The problem at this site is how to cover a surface that is mostly charge. The target, a DUF4360 domain-containing protein from an unclassified Devosia, presents strands and loops crowded with aspartate and glutamate, with a little hydrophobic surface among them. A binder has to make up for the water it displaces from those polar groups.

Target sequence: MAFTGLAFAGTGASQAAPCAADYVLAPDNSALSILFSDLTVEGSGSVQCTIDVPLELPQGMSLGVYRVDYRGFASLDKKEVATLDVDFALGPKGNSRQFKRSVRGAMEDDFAFSENIGAGLMKRVGCGVDARLRGSVSLALKGSGDALATLDTGDGASRRGLVYRFNLKAC

The starting design is a 75-residue helical minibinder: DIESLLREMFKKDKKEFEKYARLFKKVKSKSNRKLLLIVARIQARLAKKGKFSKKSRKRFARVFLRIYKKAIREQ

This is the structural model for those sequences.
């Protein structure tokens, strides 16, 4: 198959519930969306899912991650808290970032977070450097039996869950 | 199945069952339908244990309708 954009060589992430997910590359090579099918915590507890995506880059191109978006839904009373812990690495170990955000009650709504990565804070991959995206997503909930936190919401087809935003540059 | 979950929550309230079943059918987005199913599953589990209180019922109504309204706006 002749390919002039991004691809991945397979699915490295868990396919067992609650971590089963669809992995979708944007046709313009701008993003990878990870669409979890059931990344949900009810009441209290936590779920952690791992991500391992080997990427194939167009010839002569490097790739950087400049932003990570994550969106979900939470139903929380007063004093109830959902905590989202996202980490990922691009290429060699050590080229990594970790983000932690909390959603606090009282609220019953979608939530969205965007984590911008400043220029130079992560090394680029491709151009002889293995283009592999690895990471984990952890969702924890401290709540009553009615509490809910999930990363599976509807506000757009390919941008739900977890989205890694890419830039491509010539080597 | 949404109907079985709603029937568990609203055994003695045919009007409420029919209301939510009808609203669910109008939601076309797979992800929004799944979110509504998750919300219903939580409350049906409470109902099965005899713990679907008046407060839980009000919370279900609020959450379901919020998700529904956003889903319809996106369509």
């Amino acid at each position: 198959m002749a390919f002039t954009g991004l691809a991945f060589a397979g699915t490295g992430a868990s396919q067992a519930a609650p971590c089963a997910a669809d992995y979708v590359l944007a046709p313009d090579n701008s993003a990878l969306s990870i669409l979890f099918s059931d990344l949900t915590v009810e009441g209290s507890g936590s779920v952690q899912c791992t991500i391992d995506v080997p990427l194939e880059l167009p010839q002569g191109m490097s790739l950087g991650v400049y932003r990570v978006d994550y969106r979900g839904f939470a139903s929380l009373d007063k004093k109830e808290v959902a905590t989202l812990d996202v980490d990922f690495a691009l290429g060699p170990k050590g080229n990594s970032r970790q983000f932690k955000r909390s959603v606090r009650g009282a609220m019953e709504d979608d939530f969205a977070f965007s984590e911008n990565i400043g220029a130079g804070l992560m090394k680029r991959v491709g151009c002889g450097v293995d283009a592999r995206l690895r990471g984990s997503v952890s969702l924890a909930l401290k709540g009553s039996g009615d509490a809910l936190a999930t990363l599976d919401t509807g506000d757009g087809a390919s941008r739900r869950g977890l989205v890694y935003r890419f830039n491509l540059k010539a080597c | 199945d949404i109907e079985s979950l709603l029937r568990e929550m609203f055994k003695k309230d045919k009007k409420e069952f029919e209301k939510y079943a009808r609203l669910f059918k109008k939601v076309k987005s797979k992800s929004n339908r799944k979110l509504l199913l998750i919300v219903a599953r939580i409350q049906a589990r409470l109902a099965k244990k005899g713990k679907f209180s008046k407060k839980s019922r009000k919370r279900f109504a609020r959450v379901f309708l919020r998700i529904y309204k956003k889903a319809i706006r996106e369509q």

It meets the target mainly through its third and fourth helices. All the structures and outcomes here are computed predictions of the interface, with nothing measured. Each round edits the template, meaning the best design so far, and is compared with it.

Round one changes S to D at position 31 and K to H at position 70, and is predicted to be severely damaging. In the template, S31 hydrogen bonds to the target's R160, while K70 forms salt bridges with its D109 and D110. The variant has no reliable placement, so its contacts are unknown. Histidine is shorter than lysine and mostly uncharged, and the aspartate brings negative charge toward an acidic surface, so either could be responsible.

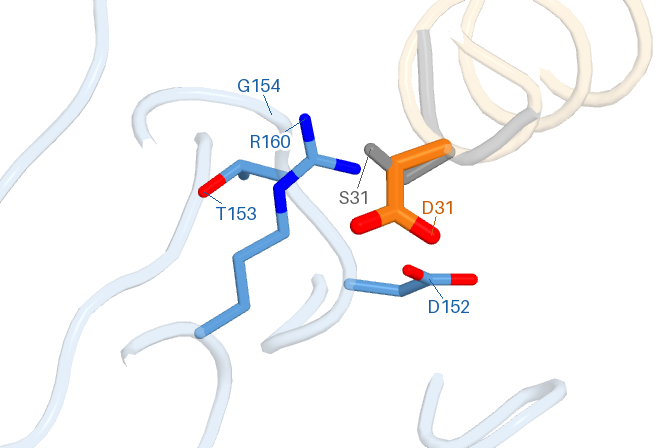
S31D laid onto the template's pose near the target's D152 and R160, with the old side chain gray, the new one orange and target residues blue. Throughout, dashed lines are the polar contacts of just the one model drawn; only those that persist from model to model count as bonds in the text.

In round two, L to F at position 35 and R to F at position 62 give what is expected to be a weaker binder. The binder's L35 rests on the target's F73, and its R62 lies against the target's E108 and pairs with the carboxylate. The model cannot settle on a pose for the variant. A rigid ring may fit poorly in the leucine's space, and phenylalanine offers a glutamate no countercharge.

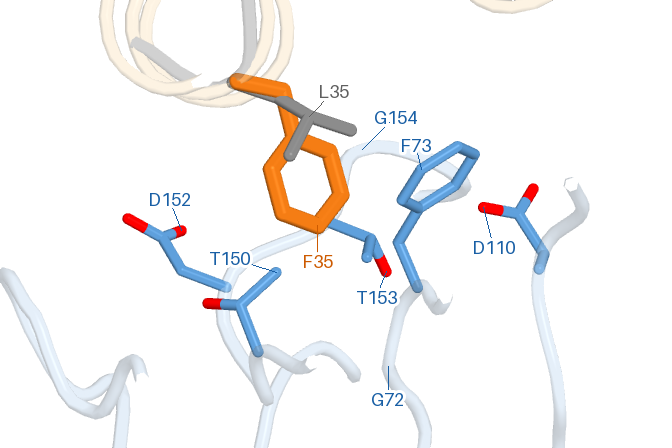
L35F superimposed on the template's pose, with the target's F73, T150 and D152.

Round three, R to A at position 59 with I to S at position 67, is predicted to be strongly deleterious. R59, on the fourth helix, hydrogen bonds to the side chain and backbone of the target's S75, forms a salt bridge with D77 and leans on D146. The binder's I67 helps cover the target's F73. No dependable complex emerges, plausibly because alanine cannot reach the arginine's partners and serine is a small, polar cover for an aromatic ring.

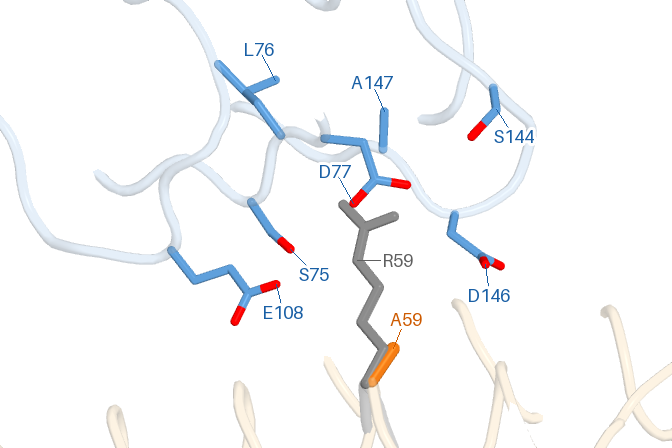
R59A set on the template's pose among the target's S75, D77 and D146.

The edits in round four are S to N at position 29 and K to A at position 34, and the pair is predicted to be damaging. S29 is a loop residue with no consistent partner, whereas K34 hydrogen bonds to the backbone of the target's S37 and pairs with D152. With the variant's pose uncertain, I would suspect the missing lysine amine first, though the loop edit cannot be excluded.

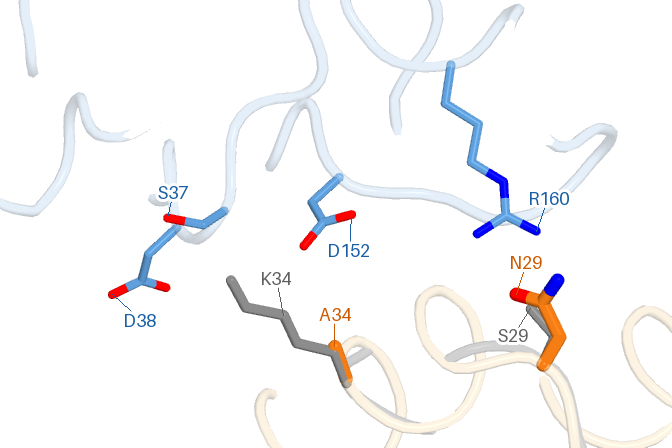
K34A and S29N overlaid on the template's pose, near the target's S37, D38 and D152.

Round five makes R to L at position 62 and E to R at position 74, which together are predicted to be neutral. Leucine still lies against the target's E108, although the salt bridge is gone. Position 74, previously without a steady contact, now touches the target's R159, putting like charges close together. The salt bridge at 62 therefore looks dispensable, unless the other edit compensates. With no gain, the starting design remains the template.

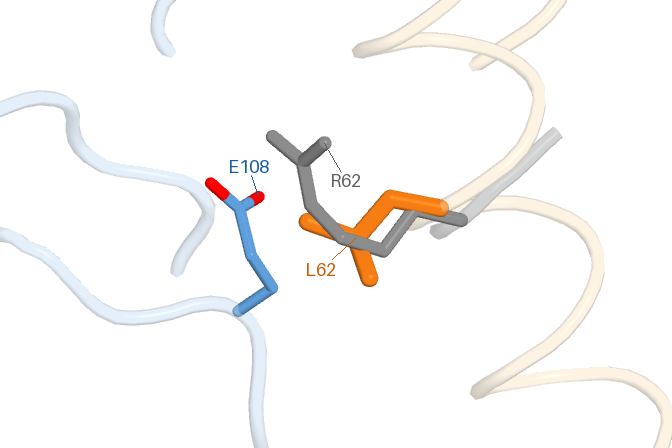
R62L beside the target's E108.

With L to A at position 35 and V to I at position 39, round six is expected to be a much weaker binder. Both sit on the third helix, where L35 meets the target's F73 and V39 only grazes its L148. The variant finds no convincing position on the target. Alanine probably leaves a gap over the ring, which an extra methyl group one turn away may be unable to fill.

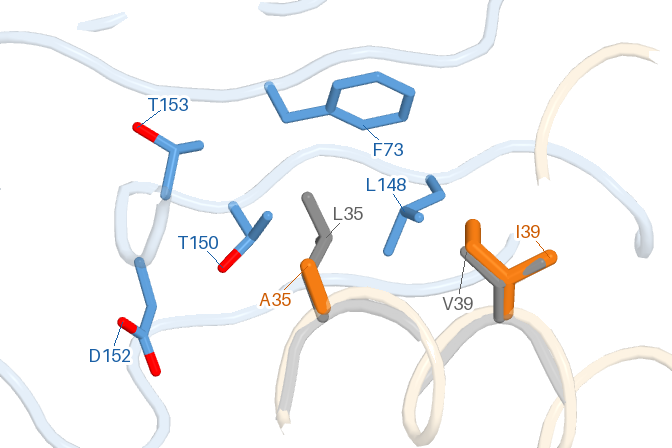
L35A and V39I placed on the template's pose, facing the target's F73 and L148.

Round seven combines R to Y at position 59, V to A at position 63 and E to K at position 74, and the prediction is heavily deleterious. Tyrosine cannot reproduce the charge pairing of R59 with the target's D77. Alanine trims V63, which sits against the target's F73 and E108, while E74 has no regular partner to lose. The pose is unresolved, so lost charge and lost packing are both candidate explanations.

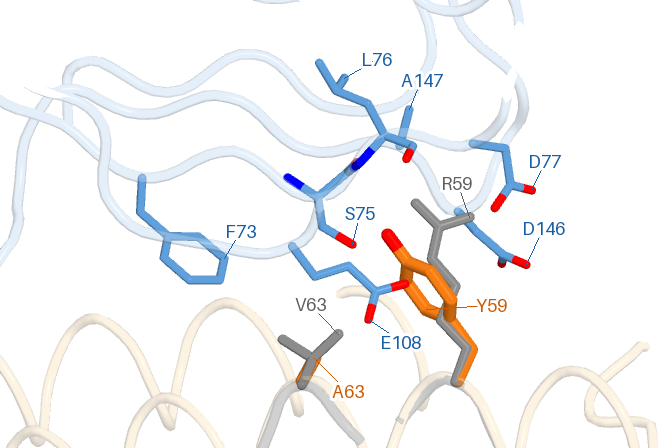
R59Y and V63A mapped onto the template's pose, with the target's F73, S75, D77 and E108.

Round eight tries K to Y at position 34 and L to I at position 35, and a weaker binder is expected. The first edit removes the amine that serves the target's S37 backbone and D152. The second keeps a hydrocarbon of the same size at the position facing F73, but moves its branch nearer the backbone. Shape may matter here, although an untrustworthy pose and the accompanying loss of lysine leave that open.

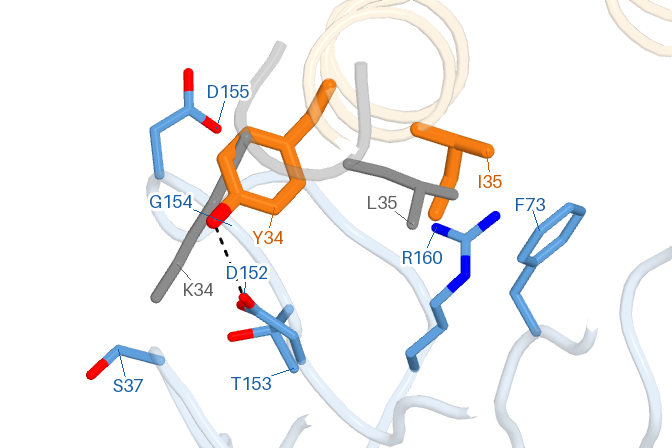
K34Y and L35I near the target's S37, F73 and D152.

In round nine, L to F at position 35 is paired with L to Y at position 46, and this is predicted to be very damaging. In the template, L35 sits on the target's F73 and L46 just brushes its D146. Two larger rings on one helix could hold it off the surface, but no firm pose is available to confirm that. Phenylalanine at 35 has now fared poorly with different companions, which casts suspicion on it without isolating it.

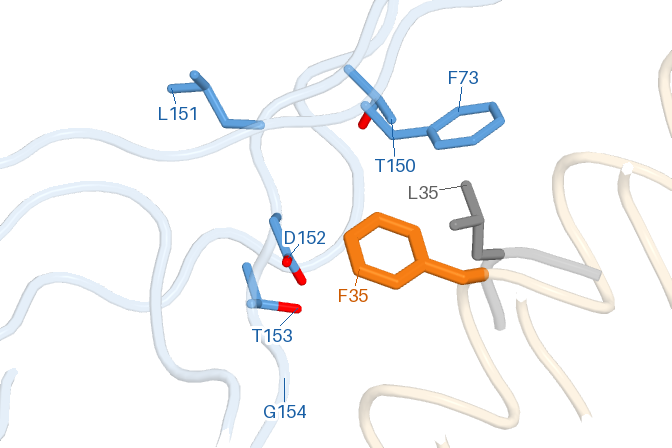
L35F with the target's F73, T150 and D152.

N to S at position 32 and L to P at position 35 make up round ten, predicted to be sharply deleterious. N32 has only a glancing contact with the target's R160, so the proline is my likelier suspect. It gives up the leucine's reach toward F73 and removes a backbone hydrogen bond donor within the third helix. The binding geometry is left undetermined.

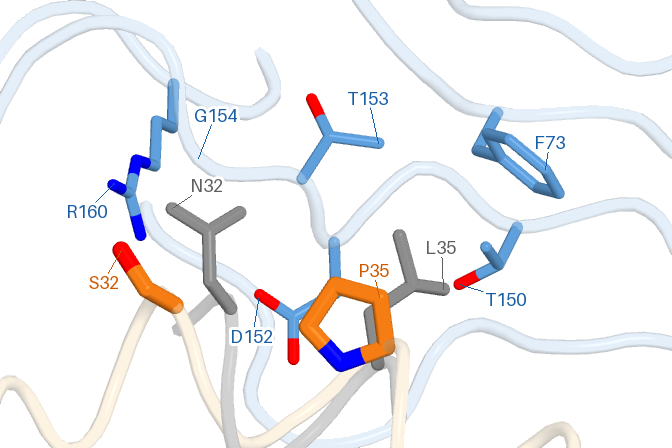
L35P and N32S shown on the template's pose, near the target's F73 and R160.

Round eleven brings K to Q at position 34, Q to N at position 43 and R to N at position 59, for what is expected to be a far weaker binder. Q43 only skims the target's D146, but K34 and R59 hold salt bridges to its D152 and D77. Amides can still hydrogen bond, yet this variant does not dock reliably, suggesting that polarity alone cannot replace charge and length.

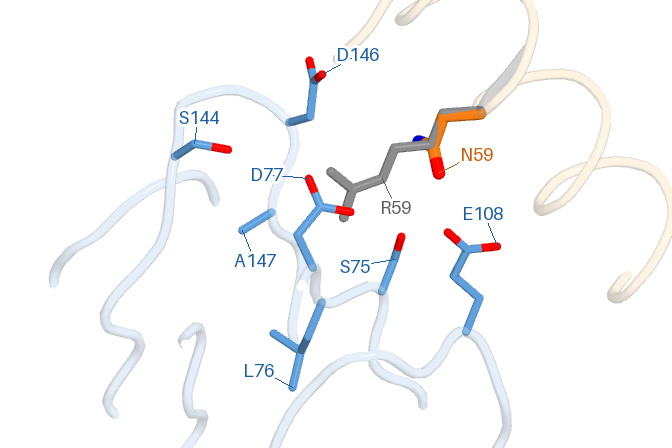
R59N fitted onto the template's pose beside the target's S75, D77 and D146.

Round twelve changes N to R at position 32 and R to L at position 41, and is predicted to be advantageous. R32 forms a salt bridge with the target's D110, despite lying near its positive R160. L41 gives up the salt bridges to the target's D38 and E42 and finds no steady replacement. Elsewhere, the binder's S29 gains a hydrogen bond to D155, and its K70 and E74 come close to D110, the latter with a like charge. I infer that the gains around the new arginine outweigh the loss at 41. Both edits enter the template.

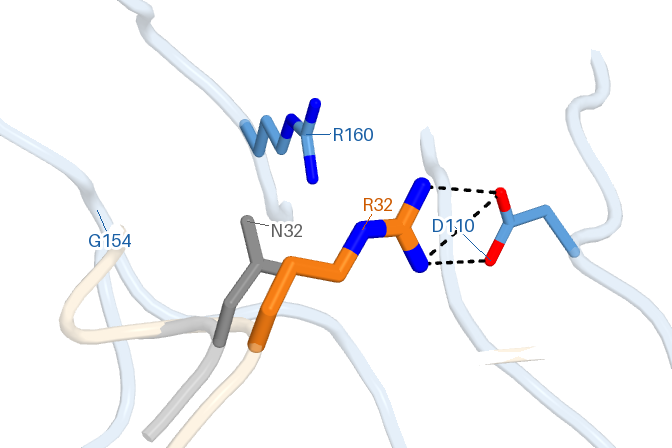
N32R with the target's D110, G154 and R160.

For round thirteen, I to Q at position 42 and R to K at position 66 are predicted to be strongly beneficial. The isoleucine lies against the target's E42 and L148. Glutamine keeps that packing, extends it to D146 and hydrogen bonds to the backbone of G145, D146 and A147. An amide can both donate and accept, which suits the exposed peptide groups of a loop. K66 retains the hydrogen bond to the target's E108 backbone and adds a salt bridge to D109. The binder's S56 also picks up a hydrogen bond to D146, while K70 stops packing on D110 and E74 draws away from it. Either edit could contribute, and both are carried forward.

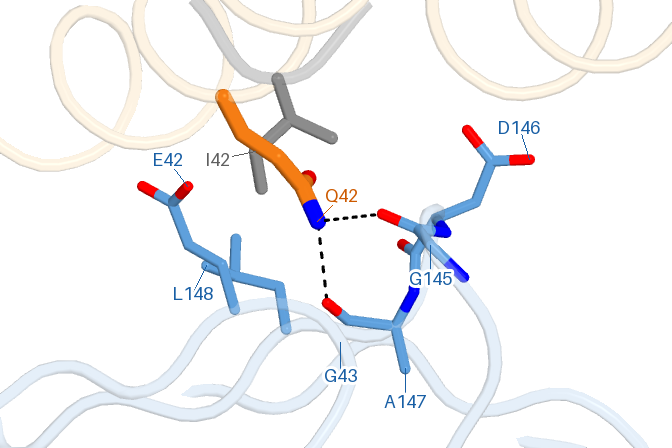
I42Q against the target's E42, G145, D146, A147 and L148.

Round fourteen introduces L to F at position 5, L to R at position 41 and K to E at position 49, and the result is expected to be a stronger binder. Restoring R41 recovers the salt bridges to the target's D38 and E42, the simplest explanation for the gain. Positions 5 and 49 make no lasting target contact before or after, so contacts cannot explain any effect they have. The binder's E74 now pairs with the target's R159, which R32 also approaches. All three edits stay in the template.

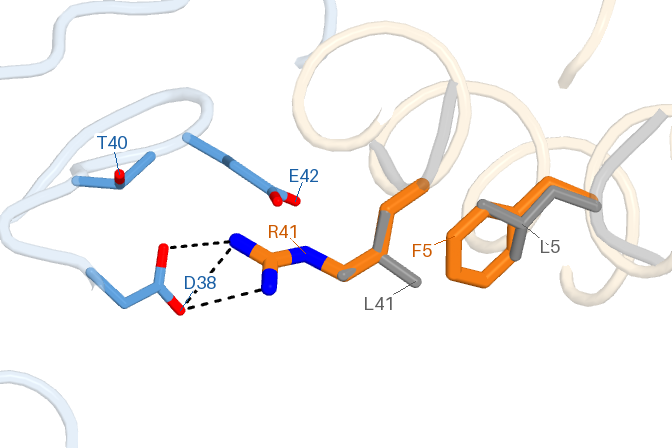
L41R and L5F, with the target's D38, T40 and E42.

Round fifteen, R to Y at position 32 with Q to I at position 42, is predicted to be severely deleterious. Tyrosine loses the salt bridge to the target's D110 and merely grazes R159. Isoleucine still packs against the target's E42, D146 and L148, but cannot hydrogen bond to the loop backbone. The binder's R59 gains a salt bridge to D146 as S56 loses its hydrogen bond there. This supports the value of R32 and Q42 without separating them, and neither edit is kept.

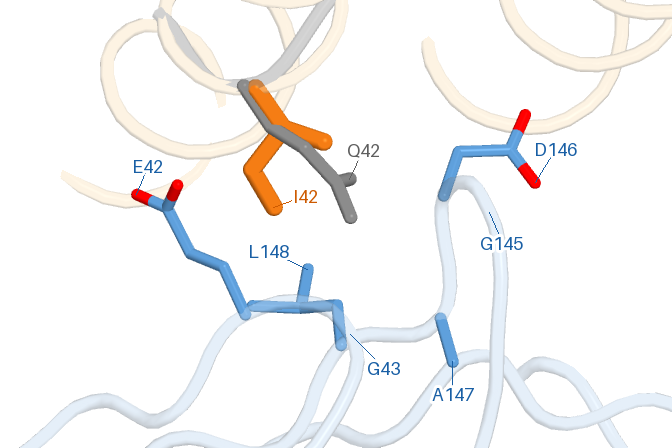
Q42I beside the target's E42, L148 and loop residues G145 to A147.

The best design overall comes from round fourteen, has a confidently modelled interface and is expected to be a much stronger binder than the start. It carries F5, R32, Q42, E49 and K66, with the original R41 restored: DIESFLREMFKKDKKEFEKYARLFKKVKSKSRRKLLLIVARQQARLAKEGKFSKKSRKRFARVFLKIYKKAIREQ

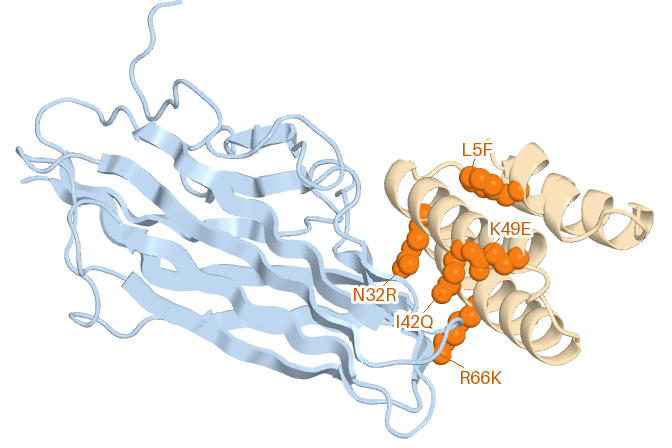
The final complex, with the target pale blue, the binder pale orange and side chains that differ from the start as orange spheres.

For this target, the predictions favor a compact aliphatic patch surrounded by long, positive side chains. The binder's L35, V63 and I67 cover the target's F73, and I38 covers L148. Around them, binder R32, R41, R45, R59, K66 and K70 answer the target's carboxylates, while E74 pairs with its R159. Position 42 appears to want an amide that can pack and also hydrogen bond to the loop backbone. Position 62 can accept leucine, at least alongside R74.

The predictions argue against changing the size or shape of L35, shrinking its hydrophobic neighbors, or removing the charge at 59 or 70. Replacing K34 also fares poorly in the starting design, although it has no steady contact in the final complex. Since every round changes several residues, these preferences are firmer as a pattern than at any single position.